Substitutions in a nanobody modelled against Hexamita inflata riboflavin kinase

This site on the riboflavin kinase of Hexamita inflata posed a problem of mixed chemistry. Hydrophobic side chains from a strand and a neighbouring helix lay among charged and polar groups, so a binder had to cover the former without leaving the latter short of hydrogen-bond partners. All structures and binding effects described here were computed, and none was measured.

Target sequence: MNFSGPVIHGLKNGRKLGFPTANIQTEAAIEAGVYVGKAKFQNQIYNCIVFVGKSETFNIKKSTYEVHFLHDFNGLEFYNEKVEVDLLVKTRNNKKFDSLDDLKATLEQDKQEAFTFFSQNSKTIQNE

Starting nanobody: EVQLVESGGGLVQAGGSLRLSCVASGISSSVKYIAWYRQPPGNERDWVATIYENFKKYADSVKGRFTVSRDNAKNTLYLQMNSLEPEDTATYYCWDLKKAIWGQGTLVTVSS

This is the structural model for those sequences.
């Protein structure tokens, strides 16, 4: 599964949580959930976590695509840059959170699971 | 052409166990990169579990009750389902993550 598109919101989203994400505009029809994947951006490939959600705007339900790069861009922001994403596995369904602490704990778990996945499968993924 | 065939579904009482099989066939087929999904009657398809080589993940609703295992010699992935609940009633599908193909499904009915 893959998608691509321009960044419509840079790495501002989630900065308060220490978990910045970039919103990607795409017409892809990908099942909602949280995924680990690879993102090609500025001719570099990064490991990433992808959040596929639903947004209700103007009485229309749209899928949202938020990418957290497992790379620190040191506050650098991107707008209108193309990102190509290759989704490897779904790691969980989307959750609603009762508190900010629960959200932060879940995001940290998502990061740890992504590191585990890439560490266990680095040879297979590199050969693709 | 690669094909996936699920089997092992049936009627089981709540609290019971059932093991599903997903058999892959065709040139370059494997069961290394599979997700299990289920579709309850009248509802959308719902993610159950993923296996990617040795990486495994389960939906919260089945964690601790369902496990995946693989027999490479038989090109078969198993879904062991324990402590079944009526809410587990669904048609179960396997999905090849790399080839983007679905199996035909196997029906599981859990009676209360």
């Amino acid at each position: 599964m893959n998608f691509s598109g321009p960044v419509i919101h840079g790495l501002k989203n989630g900065r308060k949580l220490g978990f910045p994400t970039a919103n990607i505009q795409t017409e892809a029809a990908i099942e909602a959930g949280v995924y680990v994947g690879k993102a090609k951006f500025q001719n570099q490939i990064y490991n990433c976590i992808v959040f596929v959600g639903k947004s209700e705007t103007f009485n229309i339900k749209k899928s949202t695509y938020e990418v957290h790069f497992l790379h620190d861009f040191n506050g650098l922001e991107f707008y209108n840059e193309k990102v190509e994403v290759d989704l490897l596995v779904k790691t969980r369904n989307n959750k609603k959170f009762d508190s900010l602490d629960d959200l932060k704990a879940t995001l940290e778990q998502d990061k740890q699971e992504a590191f585990t996945f890439f560490s266990q499968n680095s040879k297979t993924i590199q050969n693709e | 052409e690669v094909q996936l065939v699920e089997s092992g579904g049936g009627l089981v009482q709540a609290g019971g166990s059932l093991r599903l099989s997903c058999v892959a066939s065709g040139i370059s087929s494997s069961v290394k990169y599979i997700a299990w999904y289920r579709q309850p009657p009248g509802n959308e398809r719902d993610w159950v579990a993923t296996i990617y080589e040795n990486f495994k993940k389960y939906a919260d609703s089945v964690k601790g009750r369902f496990t995946v295992s693989r027999d490479n010699a038989k090109n078969t992935l198993y879904l062991q389902m324990n402590s079944l609940e009526p809410e587990d009633t669904a048609t179960y599908y396997c999905w090849d993550l790399k080839k983007a193909i679905w199996g035909q499904g196997t029906l599981v009915t859990v009676s209360s």

Numbering is sequential along each chain, with no antibody scheme. Residues belong to the nanobody unless marked as the target's. The starting model placed framework W47 and the CDR2 residues T50, Y52 and F55 along target strand V89–R92, with Y52 and F55 also reaching target helix residue F117. K57, D60 and K98 formed salt bridges with target E113, K95 and E128, respectively. Each trial was built on, and compared with, the best design so far, called the working design.

Trial 1. F55Y+K57A+A100E improved predicted binding. In CDR2, A57 gave up the lysine's salt bridge to target E113 and its hydrogen bond to the target T91 backbone. Y55, however, donated a hydrogen bond to that same glutamate while still covering target V89 and F117. In CDR3, E100 reached the backbone of target M1, where alanine had made no lasting contact, and E53 gained a hydrogen bond to target T124. No substitution could be credited alone, and all three entered the working design.

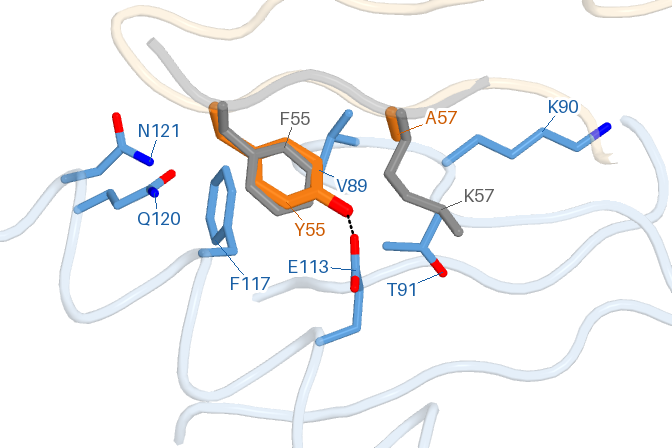
F55Y+K57A near target V89, T91, E113 and F117, with old side chains gray, new ones orange and target residues blue. Here and below, any dashes link polar atoms that lie close in one sampled model; the text goes by what most predictions agree on, which may be fewer bonds.

Trial 2. E53D+Y55F ranked worse. The shorter D53 in CDR2 kept its hydrogen bond to target T124 but no longer packed against target N121 and T124. F55 retained the ring contacts but lacked a hydroxyl for target E113, and E100 lost its bond to target M1. Any of these losses might have contributed, and the working design was kept.

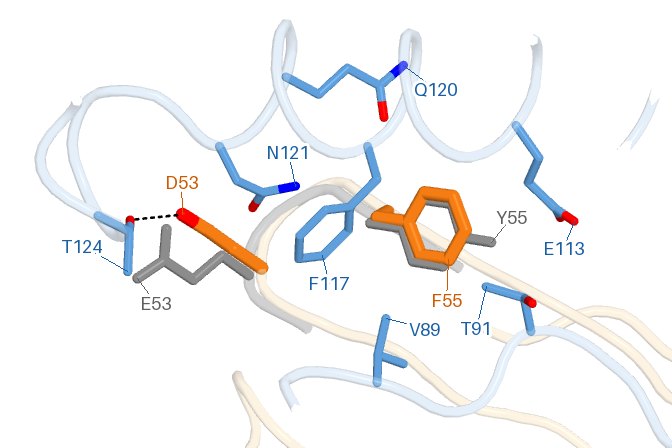
E53D+Y55F near target E113, F117, N121 and T124.

Trial 3. With K32N+E53Y, predicted affinity decreased sharply. Neither lysine nor asparagine at CDR1 position 32 held a stable contact. Y53 moved its hydrogen bond from target T124 to E128 and left target N121, and the nanobody shifted. The bulky ring may have displaced CDR2, although the contacts did not explain so large a drop.

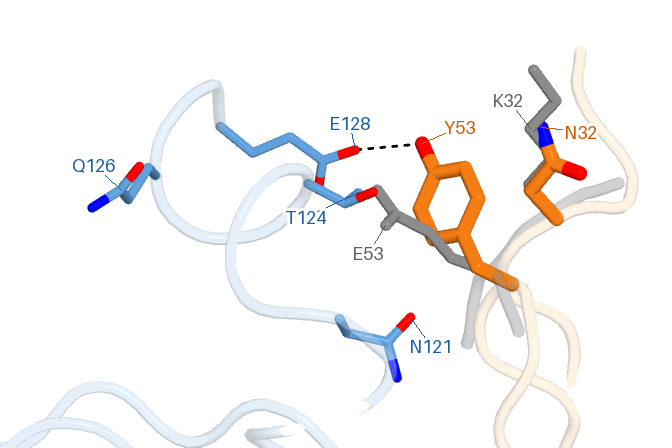
K32N+E53Y near target N121, T124 and E128.

Trial 4. Y52K+A57L+L97F was strongly disfavored by the calculation, and no reliable complex emerged. Y52 had lain against target L88, V89, F117 and N121, a largely hydrophobic surface that would poorly accommodate a lysine's charge. A57 and CDR3 residue L97 had only grazed the target strand, and enlarging them could also have interfered.

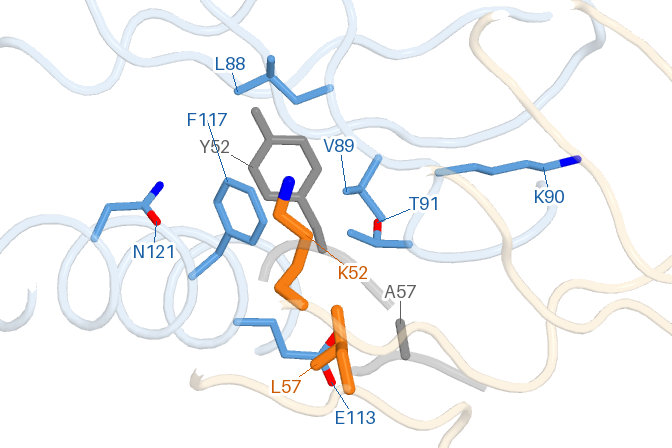
Y52K+A57L near target L88, V89, T91 and F117.

Trial 5. Predicted affinity increased with Y33S+E53G. In CDR1, Y33 had held no persistent contact in the working design, whereas S33 hydrogen-bonded to the backbone of target L88. G53 surrendered the glutamate's bond to target T124, and the nanobody settled differently. W47 reached target N93, T50 bonded to the target K90 backbone, and Y52 extended onto target T124. Y37 and E100 lost their bonds to target E31 and M1, respectively. Removing bulk plausibly let the neighbours fit more closely, and both substitutions were carried forward.

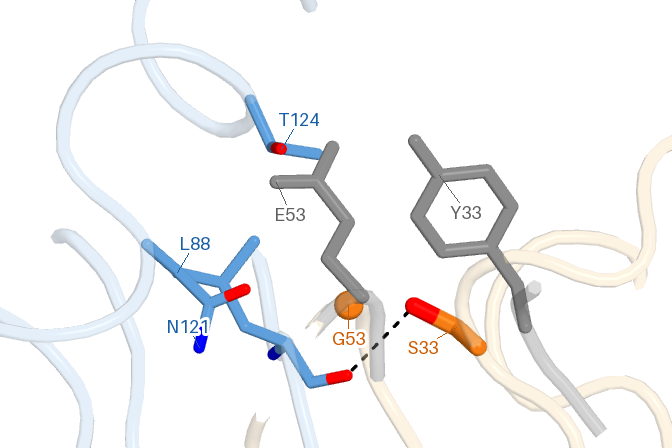
Y33S+E53G near target L88, N121 and T124.

Trial 6. K98T+K99R greatly reduced predicted binding, leaving no dependable pose. In CDR3, K98 had formed a salt bridge with target E128, which a short, neutral threonine could not reproduce. K99 had had no regular partner on the target.

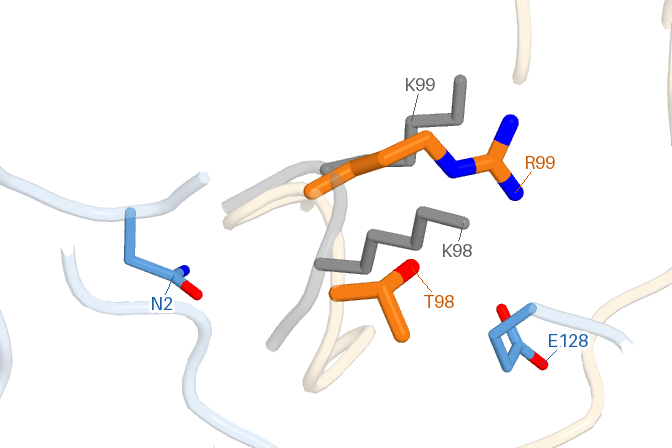
K98T+K99R, laid onto the working design's pose, near target N2 and E128.

Trial 7. N54K+K98T ranked far worse and could not be placed with confidence. N54 in CDR2 had bonded to target N121 through its backbone, which lysine could in principle also do. The charge that paired with target E128 was again removed.

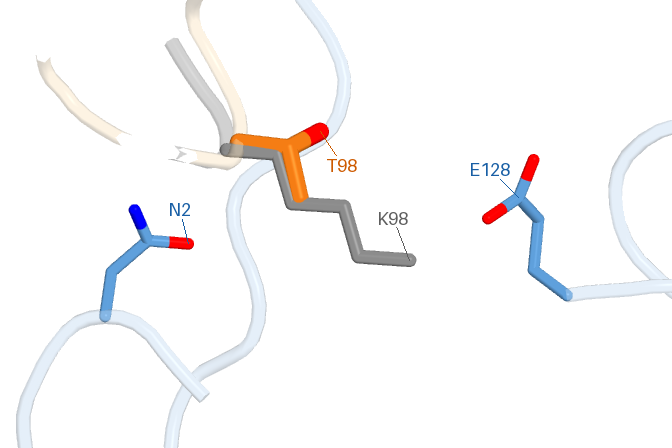
K98T, laid onto the working design's pose, near target N2 and E128.

Trial 8. N54K+K99R left predicted binding essentially unchanged. K54 preserved the backbone bond to target N121, and R99 remained unengaged. W95 and L97 gained packing on target M1, while L97 and E100 lost bonds to target N2, and W102 left target E31. Because this pair was tolerated, K98T was the likely cause of both preceding losses. The pair was not adopted.

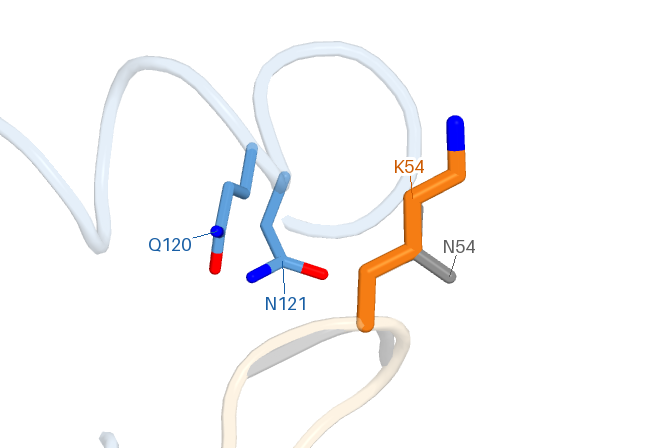
N54K near target Q120 and N121.

Trial 9. The calculation strongly disfavored K32R+S33W+Y52T, finding no convincing placement. Y52 had spanned target L88 and V89 on the strand and target F117, N121, T124 and I125 on the helix, too broad a surface for threonine. Tryptophan replaced the small hydroxyl that had met the target L88 backbone and may have crowded it. K32 had been peripheral.

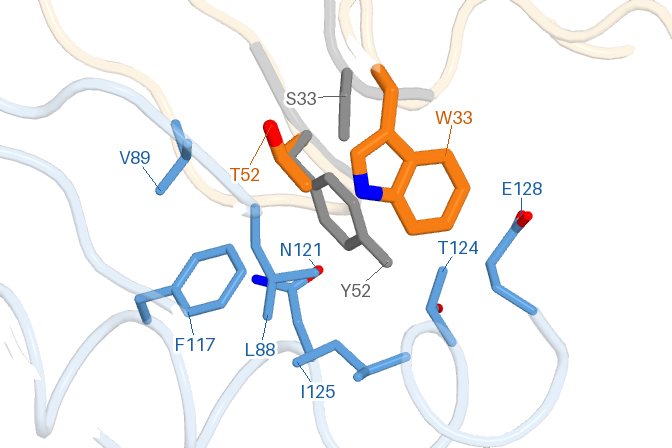
S33W+Y52T near target L88, V89, F117 and I125.

Trial 10. For S33N+Y52F+G53Q, predicted affinity decreased markedly. N33 lost the bond to target L88, and F52 covered only target V89, F117 and N121. Q53 packed on target N121, but the backbone bonds to that residue from positions 52 and 54 disappeared, as did the bond from T50 to target K90. New polar contacts from Y37 and D60 did not compensate. Added bulk at 33 and 53 may have undone the close fit, so the missing tyrosine hydroxyl could not be blamed alone.

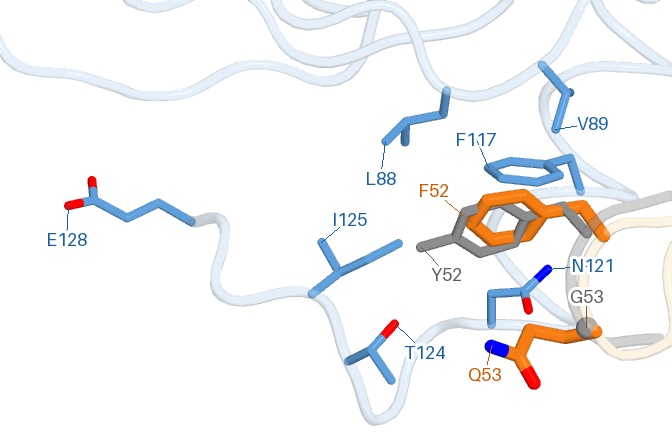
Y52F+G53Q near target V89, F117, N121 and T124.

Trial 11. S33R+Y55M ranked much worse. R33 exchanged the serine's bond for salt bridges with target D86 and E128, a bond to the target L87 backbone and packing on target L88. M55 still covered target V89, T91 and F117 but lost target E113. Y52 also left target L88, and L97 lost its bond to target N2. The new ion pairs apparently did not make up for these losses.

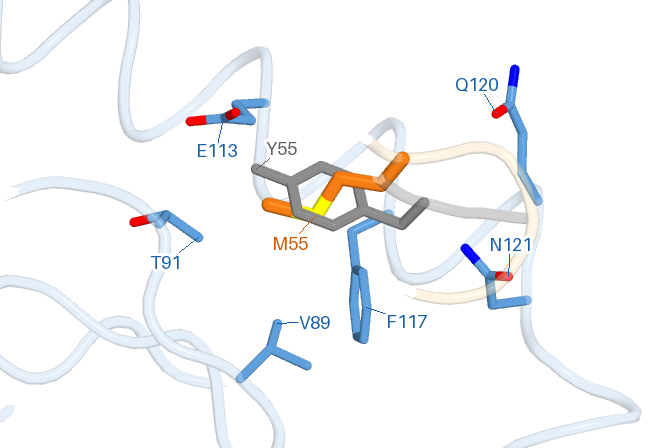
Y55M near target V89, T91, E113 and F117.

Trial 12. Predicted binding was severely reduced by Y55I+L97W, with no trustworthy pose. Isoleucine offered neither a ring for target F117 nor a donor for target E113. In the working design, L97 packed against target Y35, L87, L88 and V89 and bonded through its backbone to target N2. Tryptophan may have been too large for that space.

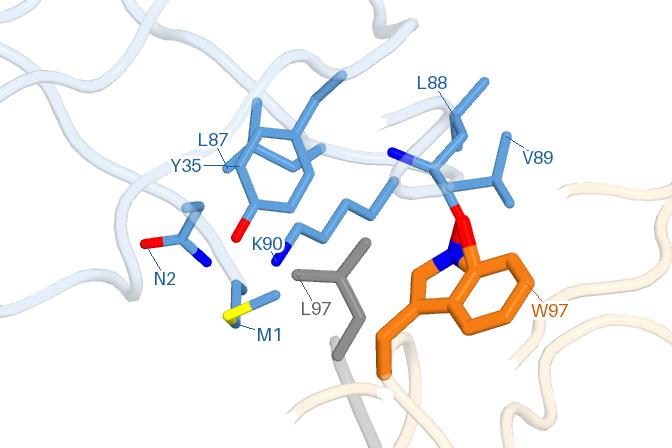
L97W near target N2, Y35, L87, L88 and V89.

Trial 13. T50V+Y52L was heavily disfavored by the calculation and gave no reliable complex. Valine matched threonine in shape but lacked the hydroxyl for bonding to the target K90 backbone. Leucine preserved hydrophobicity at 52 but probably could not span strand and helix as tyrosine had.

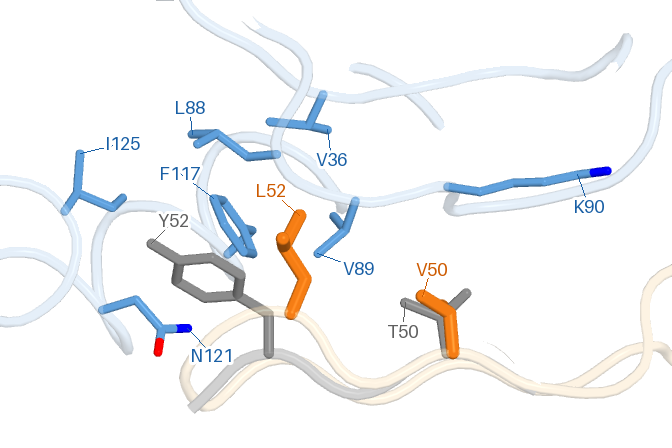
T50V+Y52L, laid onto the working design's pose, near target V89, K90, F117 and I125.

Trial 14. T50V+Y52H+Y55F ranked far worse, and its placement was uncertain. The hydroxyls serving target K90 and E113 were both removed, and a smaller, more polar ring took the place of Y52 over target V89 and F117. The three effects could not be separated.

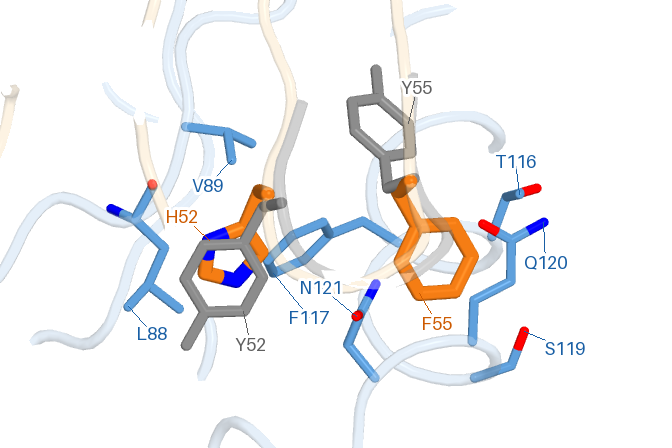
Y52H+Y55F, laid onto the working design's pose, near target V89, F117 and N121.

Trial 15. Predicted affinity decreased with K32R+T50A+L97G. R32 made no lasting contact, and A50 lost the bond to target K90. G97 gave up the leucine's hydrophobic packing and bonded backbone to backbone with target M1. The nanobody shifted, drawing Y52 off target T124 and ending the packing of Y55 on target E113. The penalty was milder than in other trials altering 50 or 97, perhaps because small residues left room to rearrange.

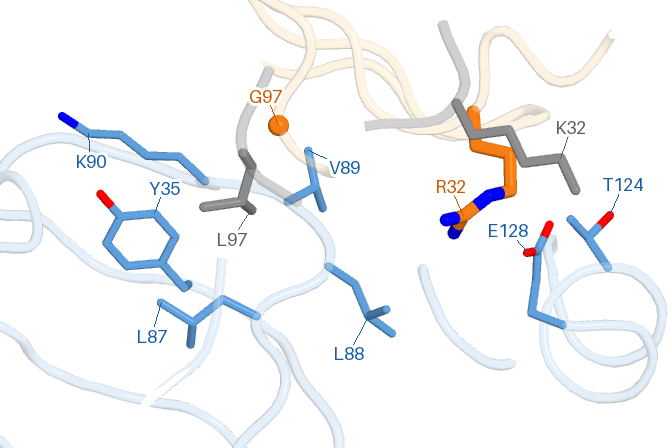
K32R+L97G near target Y35, L87, L88, T124 and E128.

Trial 16. Y55K+L97Y reduced predicted binding greatly, and no credible pose was found. Lysine might have paired with target E113, but it lacked the ring that had covered target V89 and F117. Tyrosine at 97 brought bulk and a polar tip to the leucine's hydrophobic site.

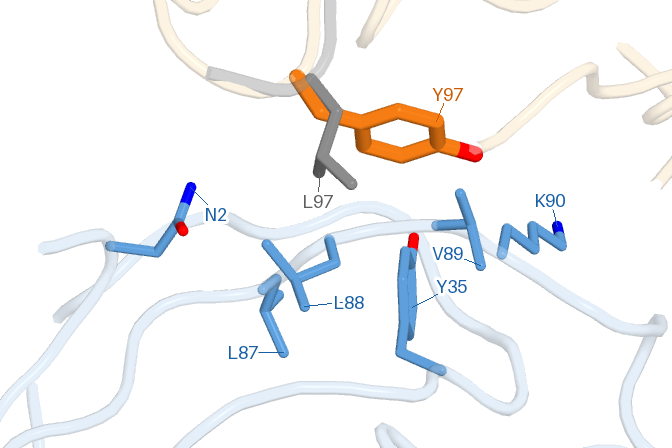
L97Y, laid onto the working design's pose, near target Y35, L87, L88 and V89.

Trial 17. The calculation strongly disfavored S33G+Y52S+Y55D, which had no well-defined pose. Both CDR2 tyrosine rings were removed, along with the serine hydroxyl that had bonded to target L88. D55 would also have brought a negative charge close to target E113, probably causing repulsion.

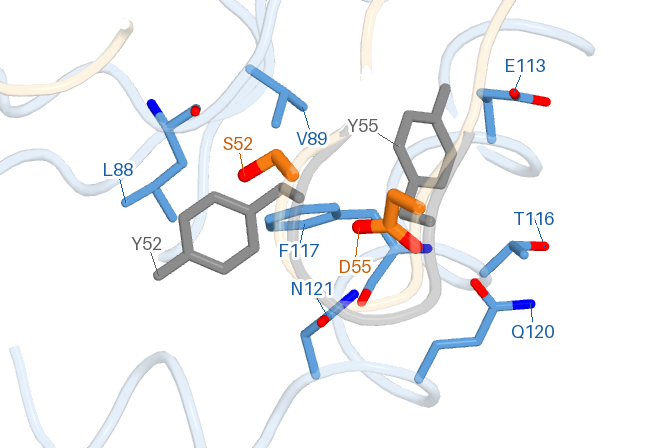
Y52S+Y55D, laid onto the working design's pose, near target V89, E113 and F117.

Trial 18. T50F+L97V ranked much worse and yielded no dependable complex. Phenylalanine put a large ring where threonine had fitted against target V89 and bonded to the target K90 backbone. The shorter valine may have fallen short of the leucine's contacts with target Y35 and L87–V89.

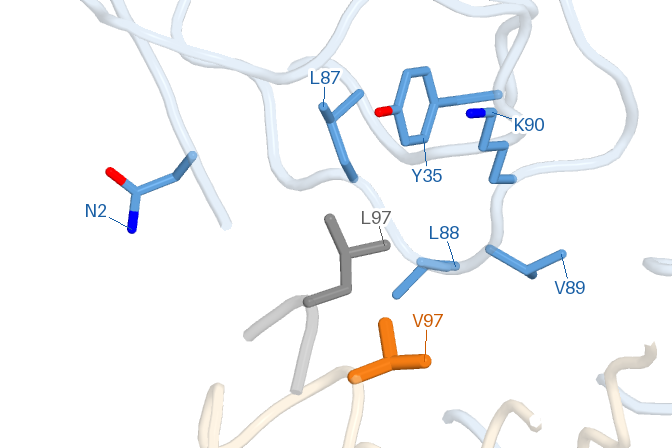
L97V near target Y35, L87, L88 and V89.

The best design overall came from trial 5 and carried Y33S+E53G+F55Y+K57A+A100E. It ranked far better than the starting nanobody, with moderate confidence in its predicted interface.

Final nanobody: EVQLVESGGGLVQAGGSLRLSCVASGISSSVKSIAWYRQPPGNERDWVATIYGNYKAYADSVKGRFTVSRDNAKNTLYLQMNSLEPEDTATYYCWDLKKEIWGQGTLVTVSS

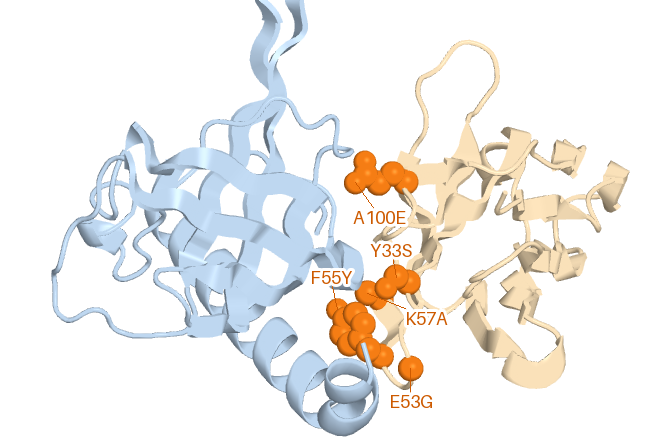
The final complex, with the target pale blue, the nanobody pale orange and side chains differing from the start as orange spheres.

The predictions favored a binder that covered the target's strand and helix together. Tyrosine at 52 spanned target L88, V89, F117 and I125, while tyrosine at 55 combined hydrophobic packing with a hydrogen bond to target E113. Leucine at 97 fitted against target Y35 and L87–V89, and framework W47 lay along target K90–N93. Small hydroxyl side chains, S33 and T50, suited the strand's backbone, glycine at 53 appeared to allow a close approach, and lysine at 98 paired with target E128. Positions 54 and 99 tolerated the basic residues tried.

The calculation disfavored designs that added bulk at 33 or 53, replaced either CDR2 tyrosine or T50, resized L97, or removed the charge at 98. Because substitutions were always tested in combination, these preferences for individual positions remained inferences.